Scientist: The target is a bacterial DUF3343 domain-containing protein.

Target sequence: MMEELLAVFPTTHLTLTAERVFKDAGLHQRTIMKPRRISSDCGLAIRLDASQLKKARELVQTADCLPATFYQSASDGWRPILHLEVPVRGDC

Starting minibinder: SFKREIKKLIRIAEKAIKKAKNGEPVDDIFSDIDFLYEEMEDEDEEMNELLIKFYRILFLIKEKDKNALDKAENFLDTLYDLLEN

Backbone model:
């Protein structure tokens, strides 16, 4: 069963900021060392329940914990399912 | 090995505490921990928990939390104990 997500951020500061945001919002979450198979920008990731994806994406956007990549658990490791980029003003 | 990694972590923690006591930024310490983890050949759950705890202590140091330095000193003592056993 694929029931877990990882939220991955480029820096430890963003990761721990997101951890605080998720915790304050009451999400079920746990910070772990990022699985080494995932592309490496920092050593931390946040484990979430798959059911929390919509709320987690809203929270990271509102708190500007961006960019963020969400991975889903799979039998062969972790699969990226969502990437949220920093909004680019005047991108035209 | 585990004890080799603990020795490396002790050196990083000593550096962090010295910098915190001198009012110096600890931003480079985050990178030192990242590098240590990337160099580890095997996953080790006990080591992983230590690294996460250290990252959190550094976050508190950056926030100027009044208990952060005490937590860092206790963390270092824990590492010394692990090395002796």
């Amino acid at each position: 069963m694929m029931e877990e997500l990882l939220a991955v951020f480029p820096t430890t500061h963003l990761t721990l900021t997101a951890e605080r945001v998720f915790k304050d919002a009451g999400l079920h979450q746990r910070t772990i060392m990022k699985p080494r198979r995932i592309s490496s920008d920092c050593g931390l990731a946040i484990r979430l329940d798959a059911s929390q994806l919509k709320k987690a994406r809203e929270l990271v956007q509102t708190a500007d914990c961006l960019p963020a990549t969400f991975y889903q658990s799979a039998s062969d490791g972790w699969r990226p399912i969502l990437h949220l980029e920093v909004p680019v003003r005047g991108d035209c | 090995s585990f004890k080799r990694e603990i020795k490396k972590l002790i050196r990083i923690a000593e550096k962090a505490i010295k910098k915190a006591k001198n009012g110096e930024p600890v931003d480079d310490i985050f990178s030192d921990i990242d590098f240590l983890y990337e160099e580890m050949e095997d996953e080790d759950e006990e080591m992983n928990e230590l690294l996460i705890k250290f990252y959190r202590i550094l976050f508190l140091i950056k926030e100027k939390d009044k208990n952060a330095l005490d937590k860092a000193e206790n963390f270092l003592d824990t590492l010394y104990d692990l090395l002796e056993n």

All structures and binding outcomes here are computed, not measured.

What happens to affinity when F59→D enters the binder's third helix?

Colleague: Predicted affinity rises. F59 lies against the target's H13, L16 and R20. Aspartate gives up R20 but keeps the others and hydrogen-bonds to H13, while binder E63 shifts from R20 to H13. A small polar partner seems to suit that histidine. This becomes the working design.

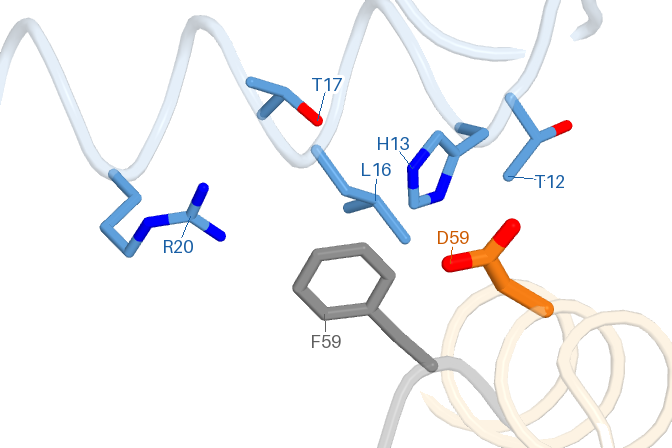
F59→D near target H13, L16 and R20, with the old side chain gray, the new one orange and target residues blue. These views use one predicted model apiece and draw its polar contacts as dashes; only those that persist from model to model count as bonds in the text.

Scientist: Tell me what D42→E does to affinity.

Colleague: It leaves predicted affinity about the same. Neither acid makes lasting target contact from this binder loop, so the extra length probably goes unused. D42 stays.

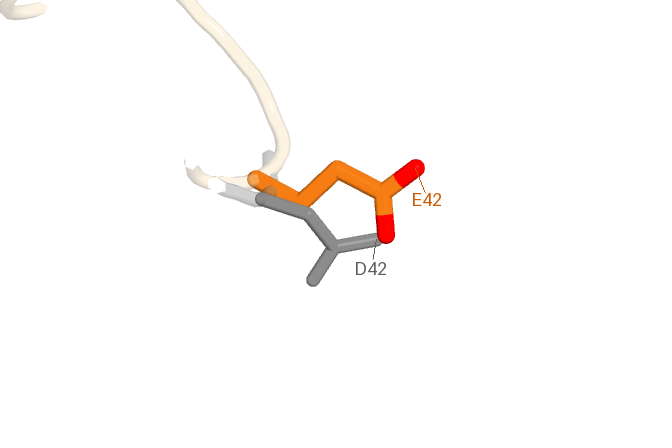
D42→E, with no target residue close enough to draw.

Scientist: Do Y37→F and R56→L together strengthen or weaken the complex?

Colleague: They weaken the modelled complex greatly. Y37, in the second helix, rests on target M33 and R36; R56, in the third, touches L16 and pairs with E19. Losing the hydroxyl or the salt bridge could matter, but the variant has no reliable pose, and neither mutation is isolated. Both are dropped.

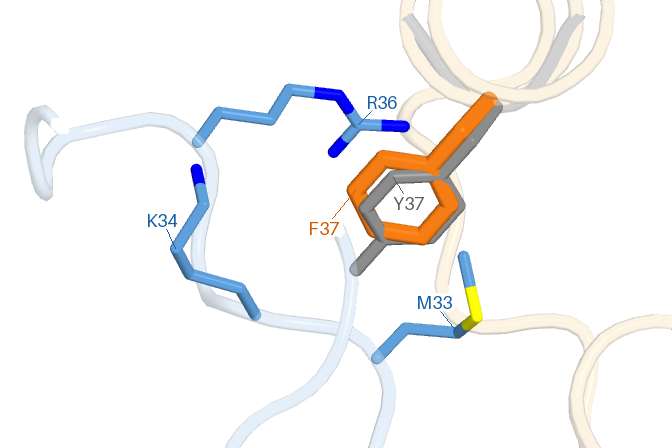
Y37→F overlaid on the earlier pose, beside target M33, K34 and R36.

Scientist: Does E63→M disrupt association?

Colleague: No, predicted association is essentially unaffected, though binder E43 loses its salt bridge to target R36. Either side chain leans on target H13 from the third helix, suggesting that this contact needs no charge. E63 stays.

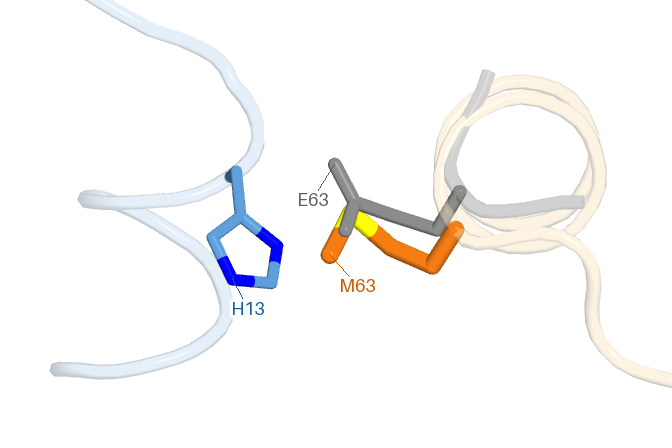
E63→M beside target H13.

Scientist: Is L51→F with I52→F an improvement or a regression?

Colleague: A large predicted regression, so neither is kept. These third-helix positions retain their target partners: M33 for both, plus T31, I32 and L44 for position 52. But binder D59 loses H13 and E49 loses its salt bridge to R30, while new contacts form at target G43 and R36. The bulky rings may shift the binder along the target.

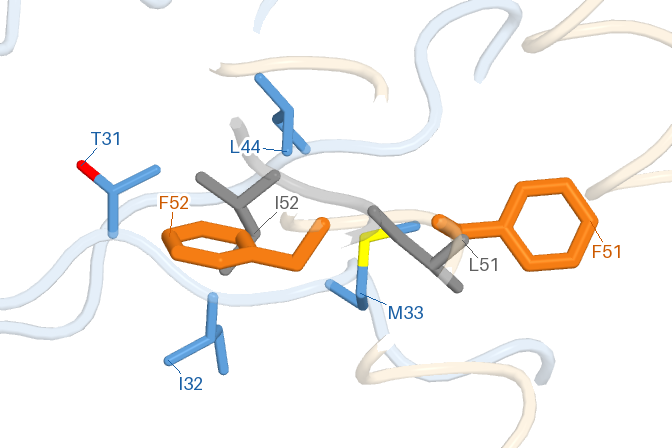
L51→F and I52→F against target T31, I32, M33 and L44.

Scientist: What does I52→V do to affinity?

Colleague: Nothing meaningful; predicted affinity holds steady. The shorter valine loses target L44 but still covers T31, I32 and M33, and binder N48 gains a hydrogen bond to M33's backbone. A little less bulk seems tolerable. I52 remains.

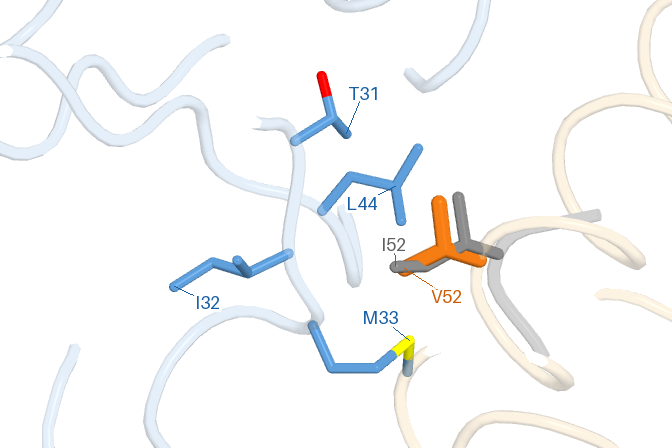
I52→V against target T31, I32, M33 and L44.

Scientist: What happens with D34→R?

Colleague: Predicted affinity falls sharply, and it is rejected. D34, in the second helix, only grazes the target's loop at D41 and G43. Arginine might complement D41's charge but may be too long for the space. Without a dependable pose, that remains a guess.

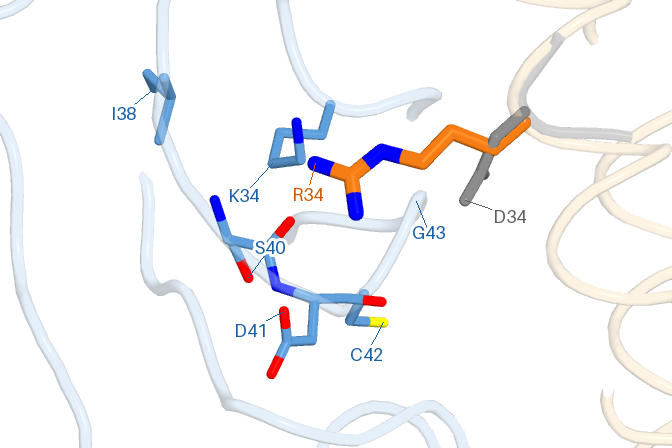
D34→R overlaid on the earlier pose, near target D41, C42 and G43.

Scientist: Tell me what E45→D does.

Colleague: It leaves computed affinity roughly unchanged. The shorter acid, early in the third helix, no longer reaches target R30, and binder E43 loses R36 too. Those salt bridges appear dispensable here. The working design keeps E45.

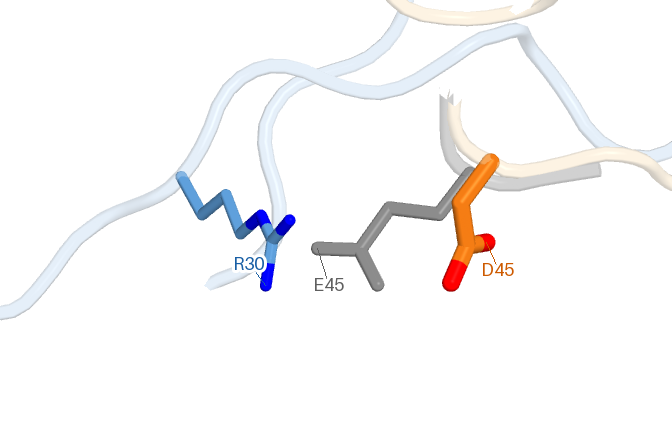
E45→D near target R30.

Scientist: Do Y37→K and I52→V strengthen or weaken the complex?

Colleague: They weaken it in the prediction and are discarded. Valine again loses target L44, but was neutral alone, which points to lysine. K37 touches M33 and hydrogen-bonds with K34 and R36, yet lacks tyrosine's packing against R36. A ring probably suits that positively charged stretch better than another positive charge.

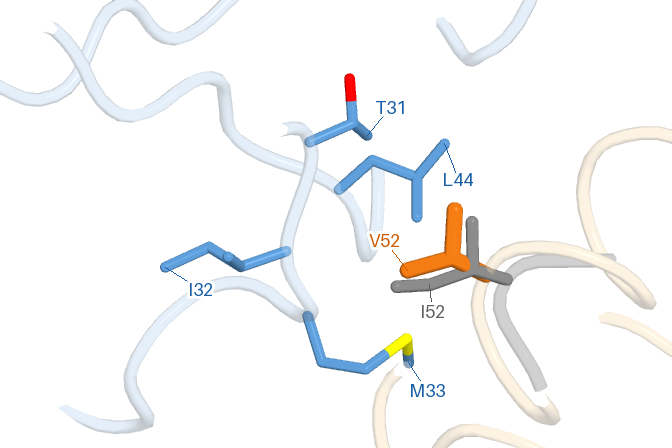
I52→V in the double mutant, beside target T31, I32, M33 and L44.

Scientist: Does D59→Y disrupt association?

Colleague: Yes, predicted association suffers. Tyrosine reaches farther, hydrogen-bonding to target T17 and R20, but the hydrogen bond to H13 disappears, as does binder E63's contact there. As with the original phenylalanine, a broader footprint apparently cannot replace aspartate's fit with H13. D59 stays.

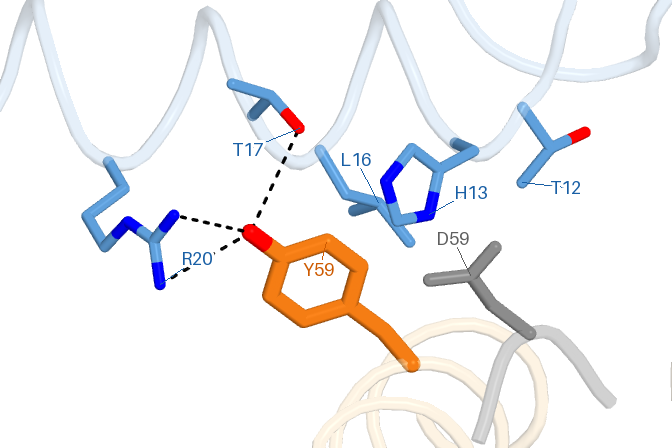
D59→Y among target H13, L16, T17 and R20.

Scientist: Is E45→L with I52→F an improvement or a regression?

Colleague: A large regression in predicted binding; both are set aside. Leucine forfeits the salt bridge to target R30, while phenylalanine keeps isoleucine's partners. Again binder D59 loses H13, E49 loses R30, and contacts grow around target G43. That recurring pattern casts suspicion on F52, though it never appears alone.

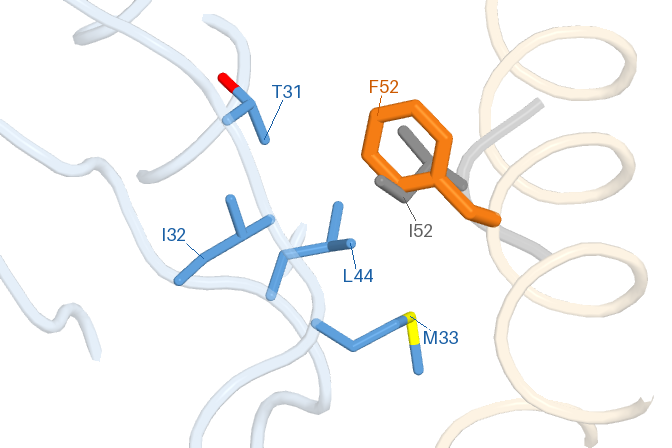
I52→F against target T31, I32, M33 and L44.

Scientist: What does D34→N do to affinity?

Colleague: It raises predicted affinity and joins the working design. Asparagine merely brushes target G43 and no longer touches D41, so no new contact explains the gain. It may remove repulsion from D41 without adding arginine's bulk.

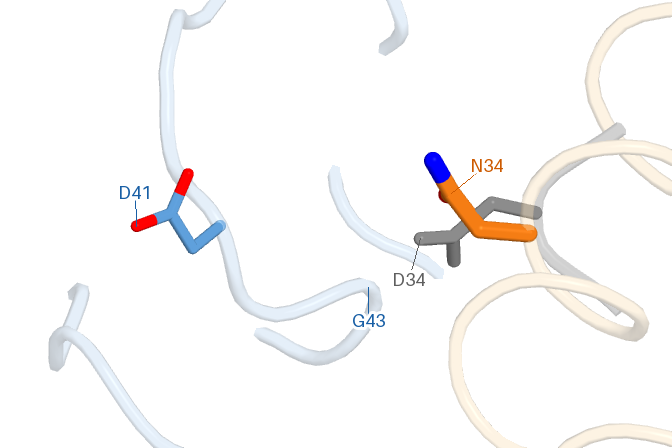
D34→N near target D41 and G43.

Scientist: What happens with E38→P?

Colleague: Predicted affinity falls, so it isn't adopted. Glutamate's faint contact with target R36 vanishes, along with binder Y37's packing and E43's salt bridge there. Proline may distort the second helix, unsettling the neighbors that hold this arginine.

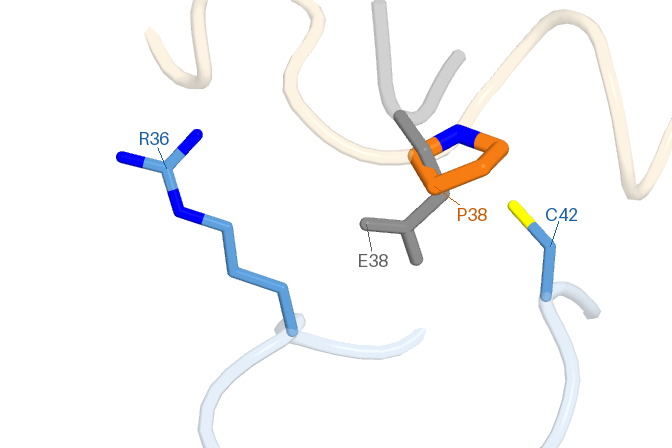
E38→P near target R36 and C42.

Scientist: Tell me what I52→V does now that the binder carries N34.

Colleague: It leaves predicted affinity about level. This time valine gives up target T31 and retains I32, M33 and L44, so the hydrophobic contact largely survives. We keep isoleucine.

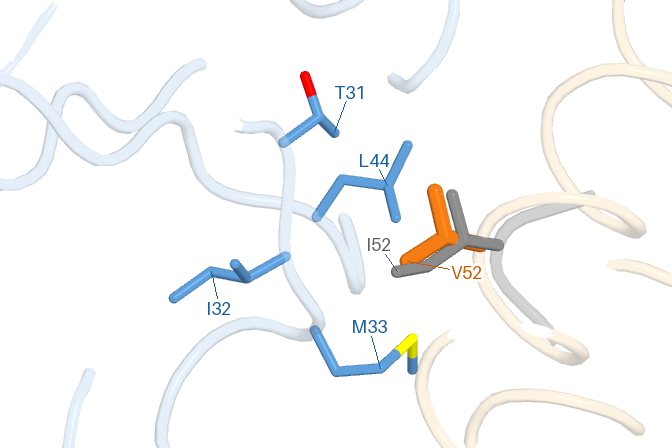
I52→V in the N34 binder, beside target T31, I32, M33 and L44.

Scientist: Does D59→Y strengthen or weaken this version of the complex?

Colleague: It weakens predicted binding severely. Tyrosine touches target H13 and L16 but makes no hydrogen bond, and binder E63 again loses H13. The absence of compensating bonds to T17 and R20 may explain the steeper drop. Aspartate remains.

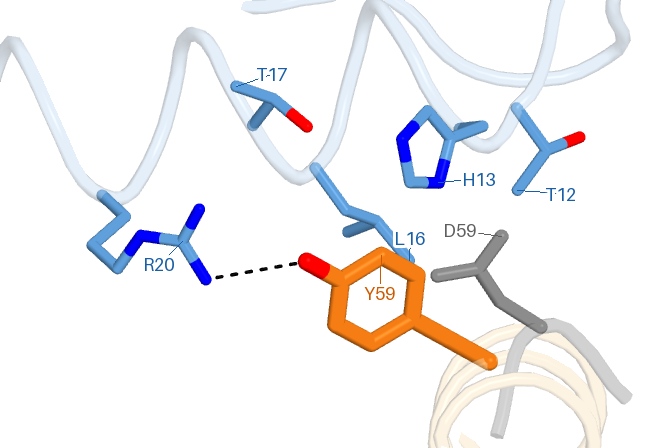
D59→Y in the N34 binder, near target H13, L16, T17 and R20.

Scientist: Does M40→W disrupt association?

Colleague: No, modelled association is about the same. This loop residue hydrogen-bonds to target R36 through its own backbone, which tryptophan does equally well. M40 stays.

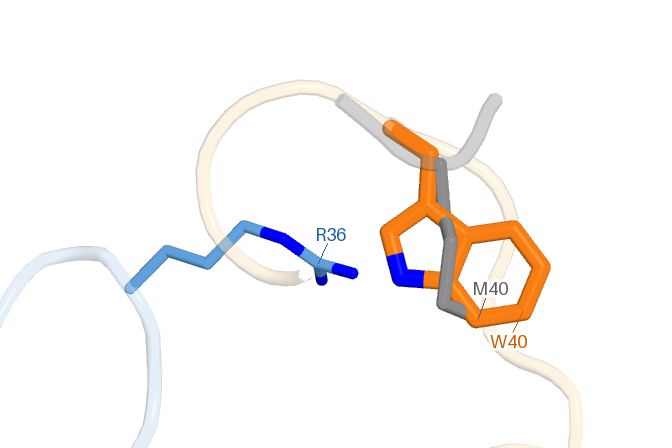
M40→W beside target R36.

Scientist: Is E38→Q with N48→M an improvement or a regression?

Colleague: A predicted improvement, and both are kept. Where glutamate skims target R36, glutamine rests against it and hydrogen-bonds to S40's backbone. Binder N34 and Y37 also gain contact with target C42. In the third helix, methionine replaces asparagine against target M33, plausibly a better hydrophobic match. The credit can't be divided between them.

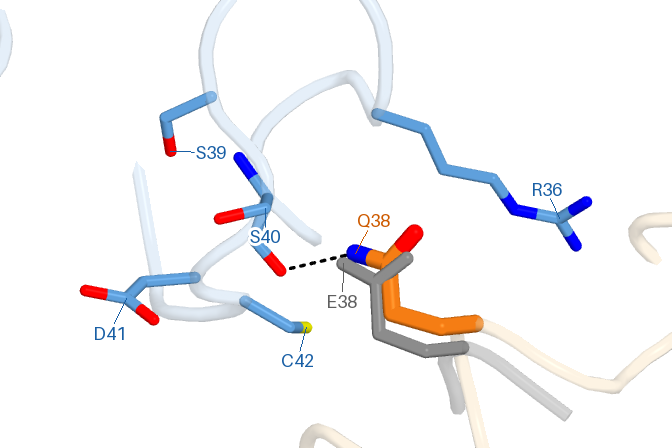
E38→Q beside target R36, S40 and C42.

Scientist: Which design is best overall?

Colleague: That one, carrying D34→N, E38→Q, N48→M and F59→D. It is predicted to bind far better than the starting design, with a confidently modelled interface.

Final sequence: SFKREIKKLIRIAEKAIKKAKNGEPVDDIFSDINFLYQEMEDEDEEMMELLIKFYRILDLIKEKDKNALDKAENFLDTLYDLLEN

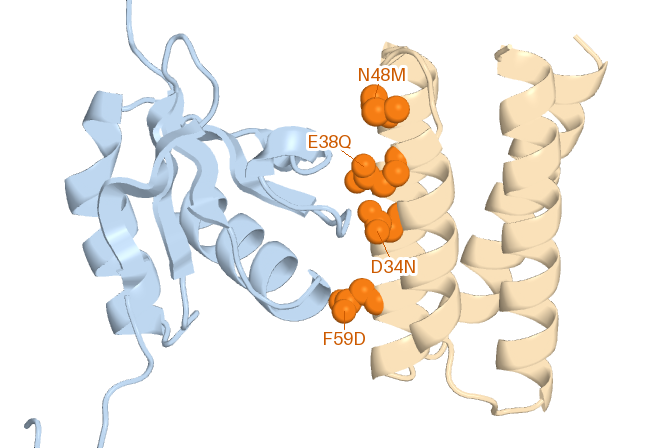
The final complex, with the target pale blue, the binder pale orange and the changed side chains as orange spheres.

Scientist: So what does this target want from a binder?

Colleague: The predictions favor nonpolar side chains around target M33: methionine at binder position 48, leucine at 51, isoleucine or valine at 52, and tyrosines at 37 and 55, though 55 is never varied. They favor a small acid at 59, hydrogen-bonded to target H13, and neutral amides at 34 and 38 facing the target's loop from R36 to C42. Binder R56 is worth retaining opposite target E19, although its contribution isn't isolated. Binder positions 40, 42, 45 and 63 tolerate the single mutations tried.

The predictions argue against aromatic rings at 59, arginine at 34 and proline at 38, and probably against lysine at 37 and added bulk at 52.